The target is TsaE, a tRNA threonylcarbamoyladenosine biosynthesis protein from Gammaproteobacteria.

Target sequence: MSDKTLNLQSETQTLELGTALAAIVRPPLVIHLEGELGAGKTTLSRALVQGLGHQGHVKSPTYTLVEPYELENVSVYHFDLYRLADPEELEFMGIRDYFSDQSLCLVEWPSKGQGVLPPADLTITLSYQGEGRCVTLSSHSTKGEAILEQL

Starting minibinder sequence: GIEEAIERIEELAEEGRVEELERLLEEVPRFVEARAYYDEENRAYYRVQAKIFYSALRRFRRASPRSDEYRRIARFFVRMLNRLVELERAQ

Here is the predicted structure of the unmutated complex.
């Protein structure tokens, strides 16, 4: 398992990272997105989903819990667990049904679902660094490691 | 509408009216599926919401009446319906 750290100077560079990931990720994949509110998790997610072929707006699903994107060759499920009352709610919703061979799952605020969420292949942590961002990508599987090697 | 259903779910759960509550909860995912049929732009979203409610309904039917799990599932329905109302009001 390895880490890769990037220093991003602007929102444009966050978007570029999302687009670069879209070119190399393939289902099945689980990505956990960590970071403070406003750190760029949704910006990165938007670029990734749009890079995979979605045309239209992408907002964090803070109120809706999960937003699906049924794309040509992949189903993307974007979870935002910020408002999750407790991890048991993920069981009530049948969370395991969203982790299939055709699925790319993006999970914001994954700690809210600890104990119920499947393990991530890749964790992406965004933190403030002055006016920019420090982004750490951590692999947790052979698939995650392969993604880091291609960045 | 949905707000009246929310109030009714809360009342039935508090009063322990299990059969009436189950019948009301059965209608929730059917209502959400109807939204998927009529709203092509948001069809995938409504299908996922319906799946969520069906999953919760299956667990509700297995829970002991008036148990902690029974009450937590009823509250989950209410929270998810409130989220749906908030989303629809934002659009």

All structures and binding effects described here are computed, and none has been measured.

## Position 52

Does binding go up, down or stay flat with valine in place of the binder's Ile52? The prediction is flat. Both side chains rest against the target's Met93 from the binder's third helix, so the shorter one appears sufficient. The starting sequence remains the working design.

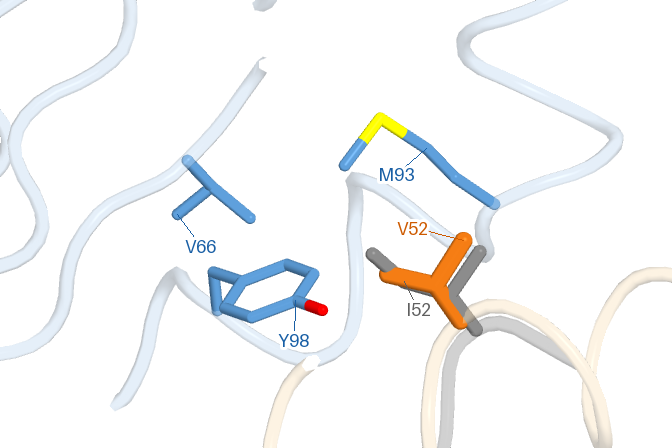
Valine in place of Ile52 is shown with the old side chain gray, the new one orange, and the target's Val66, Met93 and Tyr98 blue. These views use one predicted model apiece and draw its polar contacts as dashes; only those that persist from model to model count as bonds in the text.

## Positions 25 and 45

Can I order methionine in place of Leu25 and tryptophan in place of Tyr45 without worrying about losing binding? Yes, binding is predicted to improve. Position 25 makes no lasting contact with the target either way, while tryptophan lies against the target's Thr64, as tyrosine does. The binder's Asn42 also gains a hydrogen bond to the target's Lys59. Neither replacement can be credited alone, and both enter the working design.

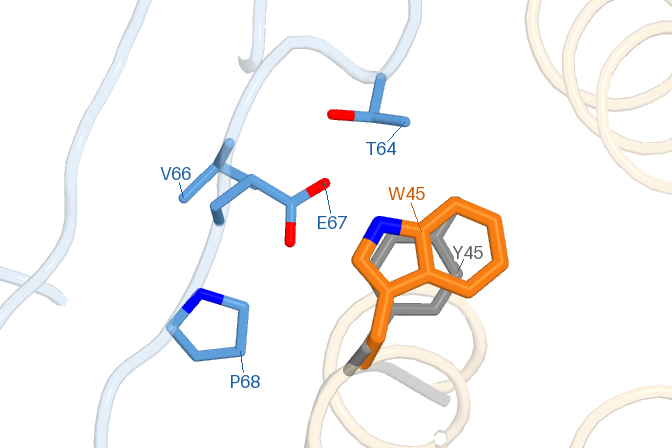
Tryptophan in place of Tyr45 is shown with the target's Thr64, Val66, Glu67 and Pro68.

## Positions 52 and 79

Does tyrosine in place of Ile52, with lysine in place of Arg79, improve recognition of the target? No, predicted recognition is far worse. Tyrosine keeps the contact with the target's Met93, reaches Val66 and Tyr98, and hydrogen-bonds to the Thr64 backbone. Lysine preserves the salt bridge to the target's Glu89 but leaves Ala85. These contacts do not explain so large a drop, though the ring may be too bulky here. Neither replacement is kept.

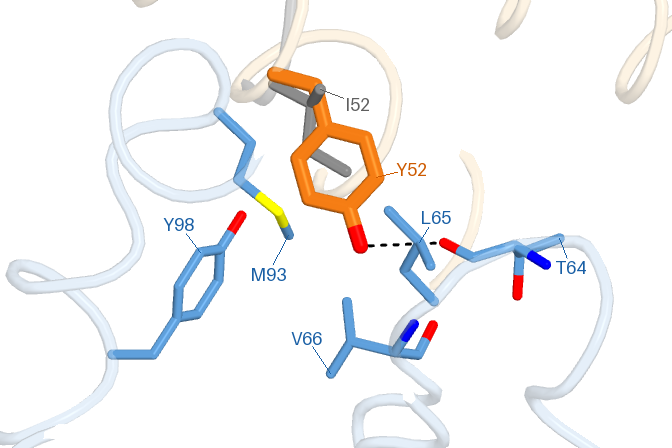
Tyrosine in place of Ile52 is shown with the target's Thr64, Leu65, Val66, Met93 and Tyr98.

## Position 21

Would alanine in place of Leu21 make the binder hold the target any differently? Yes, more strongly, according to the model. Neither residue, on the second helix, has a stable contact with the target, so the interface offers no explanation. An effect on how the binder's own helices settle is possible. Alanine joins the working design.

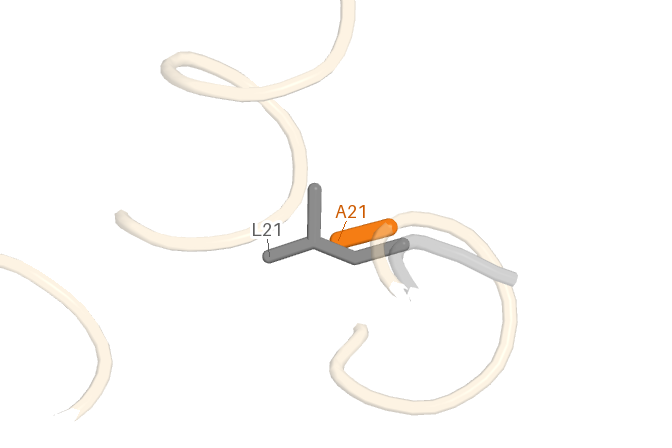
Alanine in place of Leu21 is shown, with no target residue near enough to draw.

## Positions 51, 56, 73 and 87

Does a candidate with threonine in place of Lys51, valine in place of Ala56, threonine in place of Ile73 and isoleucine in place of Leu87 bind more tightly? No, predicted binding is much weaker. Position 51 nearly loses the target's Tyr98, and position 87 keeps Thr64 but loses Tyr63. Valine now presses on the target's Phe92, and polar threonine at 73 meets the same hydrophobic ring. Crowding or a poor chemical match could be responsible, but no single cause is isolated. The candidate is set aside.

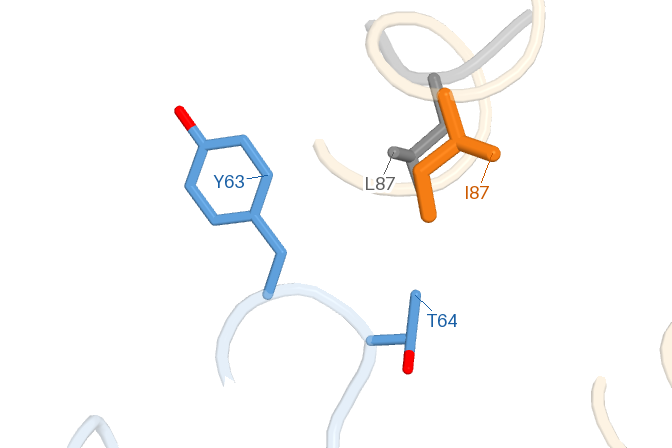
Isoleucine in place of Leu87 is shown with the target's Tyr63 and Thr64.

## Positions 52 and 56

Which way does binding move with tyrosine in place of Ile52 and tryptophan in place of Ala56? Sharply down, in the prediction. The model cannot place this candidate reliably, so its contacts are unknown. In the working design, Ile52 touches the target's Met93, and Ala56 sits close enough to Phe92 for a hydrogen bond between backbones. Two large rings probably do not fit there, and neither is adopted.

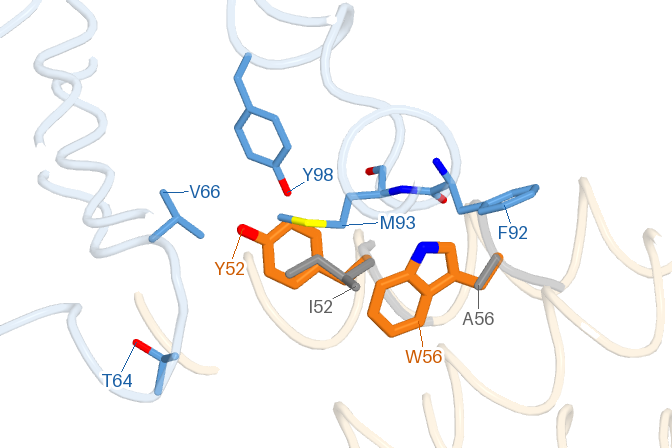
Tyrosine in place of Ile52 and tryptophan in place of Ala56 are shown with the target's Thr64, Val66, Phe92, Met93 and Tyr98.

## Positions 51 and 59

Is it safe for binding to order leucine in place of Lys51 and glutamine in place of Arg59? No, binding is expected to drop steeply. Leucine loses the target's Tyr98. Glutamine stays against the target's Phe92 but lacks arginine's hydrogen bond to the Glu91 backbone. The binder's Glu86 also parts from the target's Tyr63. Which loss matters is unresolved, and the working design stands.

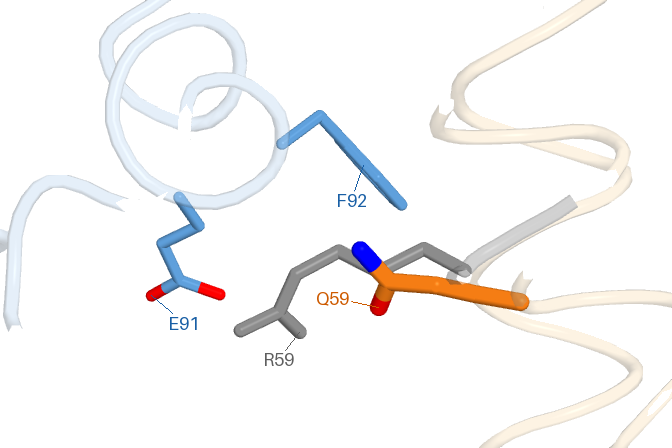
Glutamine in place of Arg59 is shown with the target's Glu91 and Phe92.

## Positions 45, 69, 73 and 83

Is the target better recognized with phenylalanine in place of Trp45, lysine in place of Glu69, valine in place of Ile73 and asparagine in place of Arg83? Yes, modelled recognition improves. Phenylalanine keeps the target's Thr64 while giving up Pro68, and valine stays on Phe92. Lysine forms a salt bridge with the target's Glu88, which a glutamate would tend to repel. Asparagine removes a positive charge from beside the target's own Arg83 and hydrogen-bonds to the Tyr63 backbone.

Nearby, the binder's Gln49 gains a hydrogen bond to the backbone of the target's Thr64. Better charge matching is a plausible reason for the gain, although the four replacements are only tried together. All pass into the working design.

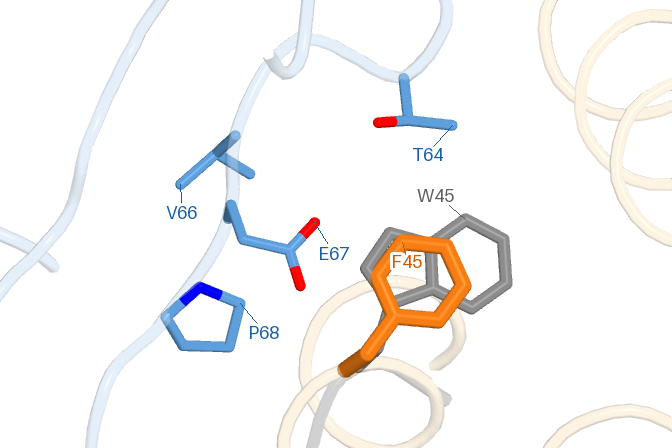
Phenylalanine in place of Trp45 is shown with the target's Thr64, Val66, Glu67 and Pro68.

## Positions 69 and 76

Would aspartate in place of Lys69 and leucine in place of Phe76 change how the binder holds the target? Yes, it is predicted to hold far more weakly. Aspartate trades the salt bridge with the target's Glu88 for a pairing of like charges. Leucine still touches the target's Glu89 and Phe92 but no longer reaches Leu65 or Met93, and the binder's Met80 loses the target's Thr64 and Leu65. Repulsion and poorer hydrophobic filling may both contribute. Neither replacement is retained.

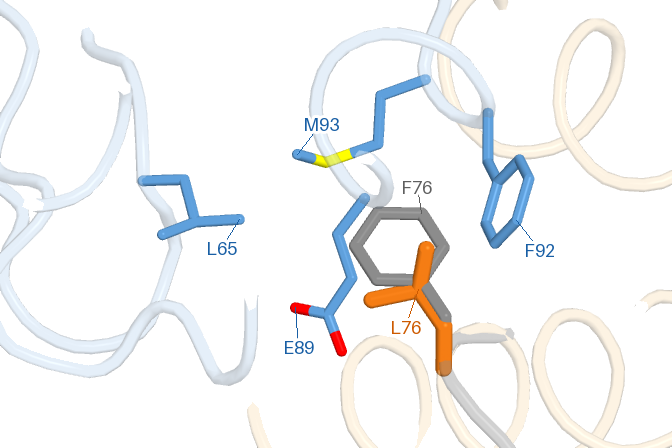
Leucine in place of Phe76 is shown with the target's Leu65, Glu89, Phe92 and Met93.

## Position 44

Does glycine in place of Ala44 give tighter binding than the working design? No, computed binding is essentially unchanged. Alanine touches the target's Pro68 and Glu70, whereas glycine only grazes Pro68. The methyl group apparently contributes little, but alanine stays.

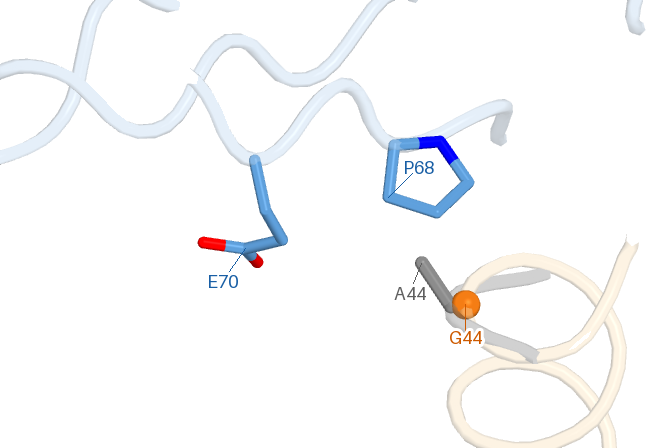
Glycine in place of Ala44 is shown with the target's Pro68 and Glu70.

## Positions 51 and 83

Up, down or flat: what do phenylalanine in place of Lys51 and tryptophan in place of Asn83 do to binding? The model says down. Lysine hardly reaches the target's Tyr98, while phenylalanine meets Gly94, Asp97 and Tyr98. Tryptophan lies against the target's Tyr63 and Arg83, but asparagine's hydrogen bond disappears, as does the one from the binder's Gln49. The added surface may not repay those polar losses. This candidate goes no further.

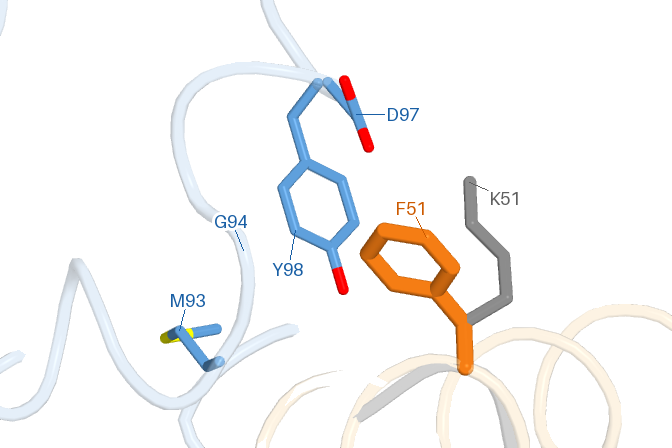
Phenylalanine in place of Lys51 is shown with the target's Met93, Gly94, Asp97 and Tyr98.

## Position 59

Can I order isoleucine in place of Arg59 without sacrificing binding? Yes, binding is expected to hold steady. The hydrogen bond to the backbone of the target's Glu91 goes, but contact with Phe92 remains, and the binder's Val48 picks up the target's Val66. That bond therefore seems dispensable, making it an unlikely sole cause of the drop with the glutamine candidate. The working design keeps arginine.

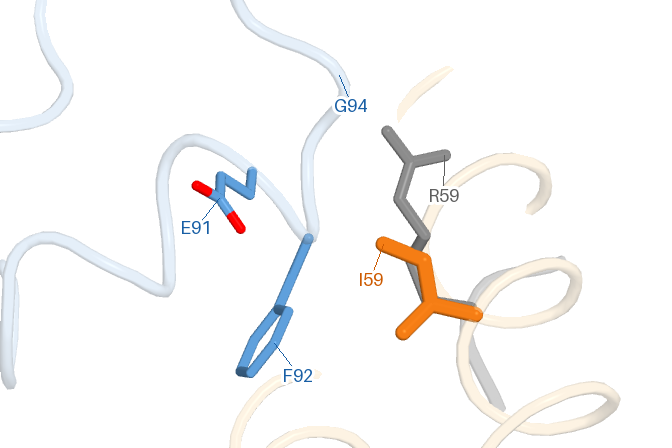
Isoleucine in place of Arg59 is shown with the target's Glu91, Phe92 and Gly94.

## Positions 44 and 72

Do tyrosine in place of Ala44 and lysine in place of Arg72 improve recognition? No, predicted recognition is unaffected. Tyrosine touches the target's Glu70 but not Pro68. Lysine reproduces arginine's salt bridges to the target's Asp86 and Glu88 and its contact with Phe92, as suits another long, positive side chain. The binder's Lys69 loses its salt bridge with no evident net cost. Neither replacement is carried forward.

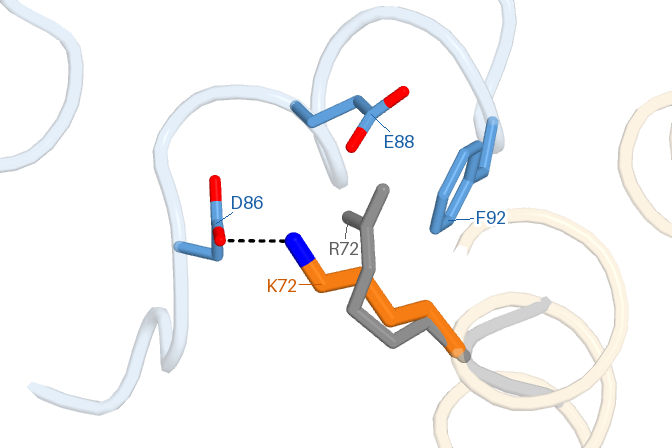
Lysine in place of Arg72 is shown with the target's Asp86, Glu88 and Phe92.

## Position 72

Would alanine in place of Arg72 leave the binder gripping the target any differently? No, hardly at all in the model. Both salt bridges, to the target's Asp86 and Glu88, vanish, while contact with Phe92 survives. Such charge pairs may add little when they compete with water and the binder's Lys69 still serves Glu88. Arg72 remains in the working design.

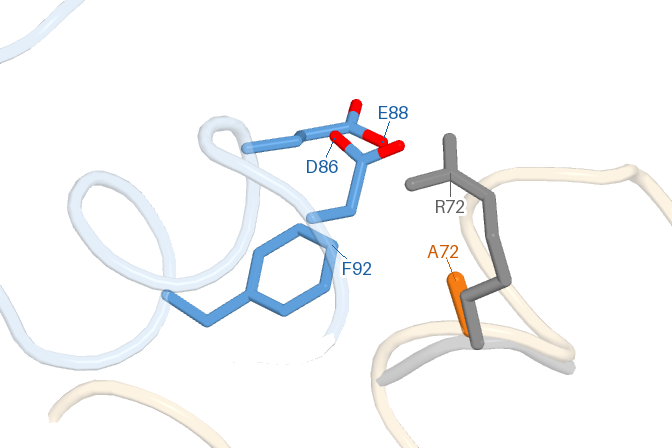
Alanine in place of Arg72 is shown with the target's Asp86, Glu88 and Phe92.

## Positions 44, 48, 49 and 51

Is binding tighter with arginine in place of Ala44, threonine in place of Val48, leucine in place of Gln49 and arginine in place of Lys51? No, it is predicted to be weaker. Arg44 gains a salt bridge to the target's Glu67, and Arg51 leans on Tyr98. However, threonine swaps the target's Tyr98 for Val66, and leucine's side chain cannot hydrogen-bond to the Thr64 backbone as glutamine's does. The binder's Lys69 and Arg72 each lose a salt bridge too. The losses may outweigh the gains, and all four replacements are dropped.

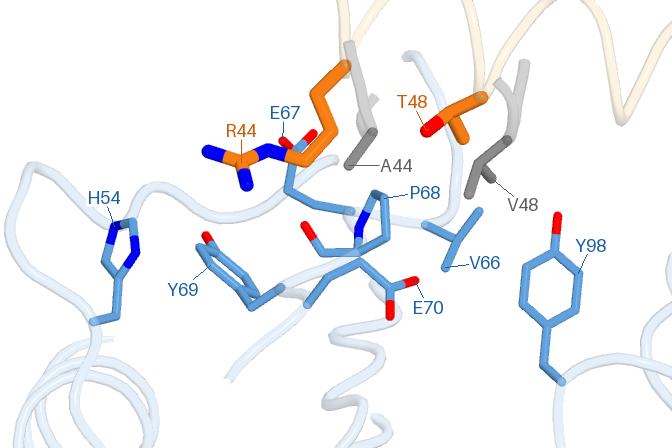
Arginine in place of Ala44 and threonine in place of Val48 are shown with target residues including Val66, Glu67, Pro68, Glu70 and Tyr98.

## Positions 45 and 52

Does binding rise, fall or stay level with aspartate in place of Phe45 and methionine in place of Ile52? It stays level in the calculation. Aspartate leaves the target's Thr64 and pairs with its Lys59, but also approaches the negative Glu67, so the effects may offset each other. Flexible, hydrophobic methionine keeps the contact with the target's Met93. The working design is unchanged.

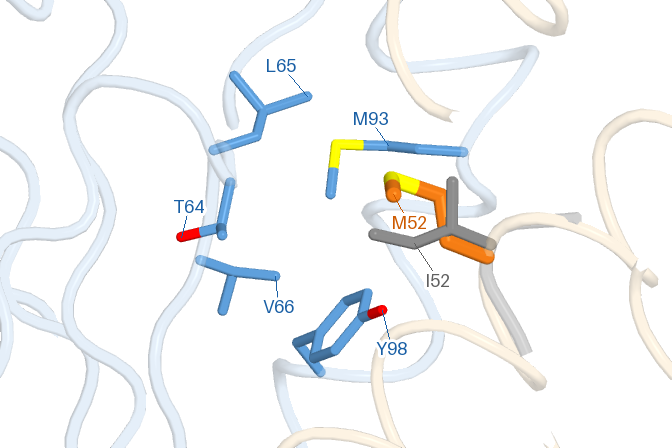
Methionine in place of Ile52 is shown with the target's Thr64, Leu65, Val66, Met93 and Tyr98.

## Position 59 again

Could I order leucine in place of Arg59 and not lose binding? Yes, predicted binding holds steady. Like isoleucine, leucine gives up the hydrogen bond to the target's Glu91 and stays against Phe92, suggesting that a hydrophobic side chain suffices here. Arginine is retained.

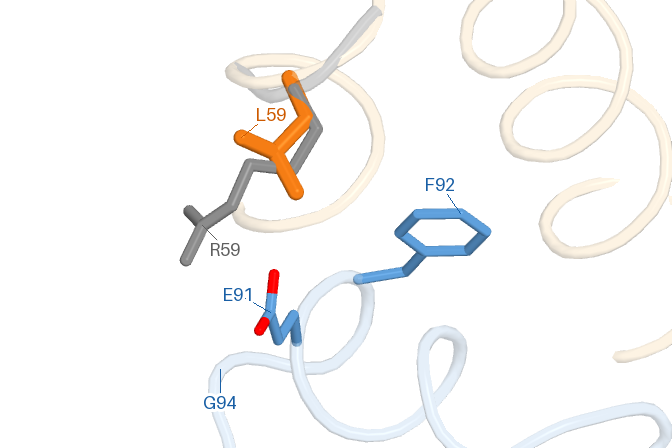
Leucine in place of Arg59 is shown with the target's Glu91, Phe92 and Gly94.

## The overall result

Which design comes out best? It is the working design with Ala21, Met25, Phe45, Lys69, Val73 and Asn83. Its predicted binding is far better than that of the starting design, and its interface is modelled with confidence.

Final sequence: GIEEAIERIEELAEEGRVEEAERLMEEVPRFVEARAYYDEENRAFYRVQAKIFYSALRRFRRASPRSDKYRRVARFFVRMLNNLVELERAQ

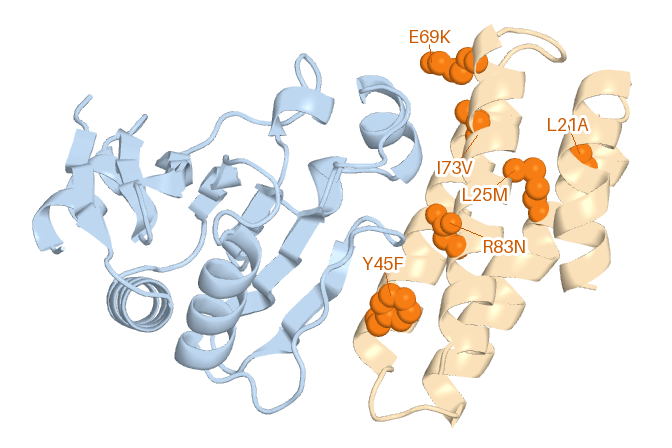
The final complex is shown with the target pale blue, the binder pale orange, and side chains that differ from the start as orange spheres.

## What the target wants

What do the predictions favor? They favor hydrophobic cover for the target's Phe92 and Met93, supplied by the binder's third and fourth helices. That means a medium-sized aliphatic residue at 52, small Ala56, valine or isoleucine at 73, and Phe76, which also reaches the target's Leu65. The binder's Val48 covers the target's Pro68 and Tyr98, while Phe45 and Met80 meet Thr64.

Around this core, the favored design hydrogen-bonds to the target's backbone through Gln49, Ser55 and Asn83, and sets Lys69 and Arg79 opposite the target's Glu88 and Glu89. Binder positions 44, 45, 59 and 72 appear more forgiving.

The predictions argue against tyrosine at 52, added bulk at 56, a smaller residue at 76 and negative charge at 69, and every candidate that replaces Lys51 fares worse. Each of these warnings comes from combined replacements, so the individual causes remain uncertain.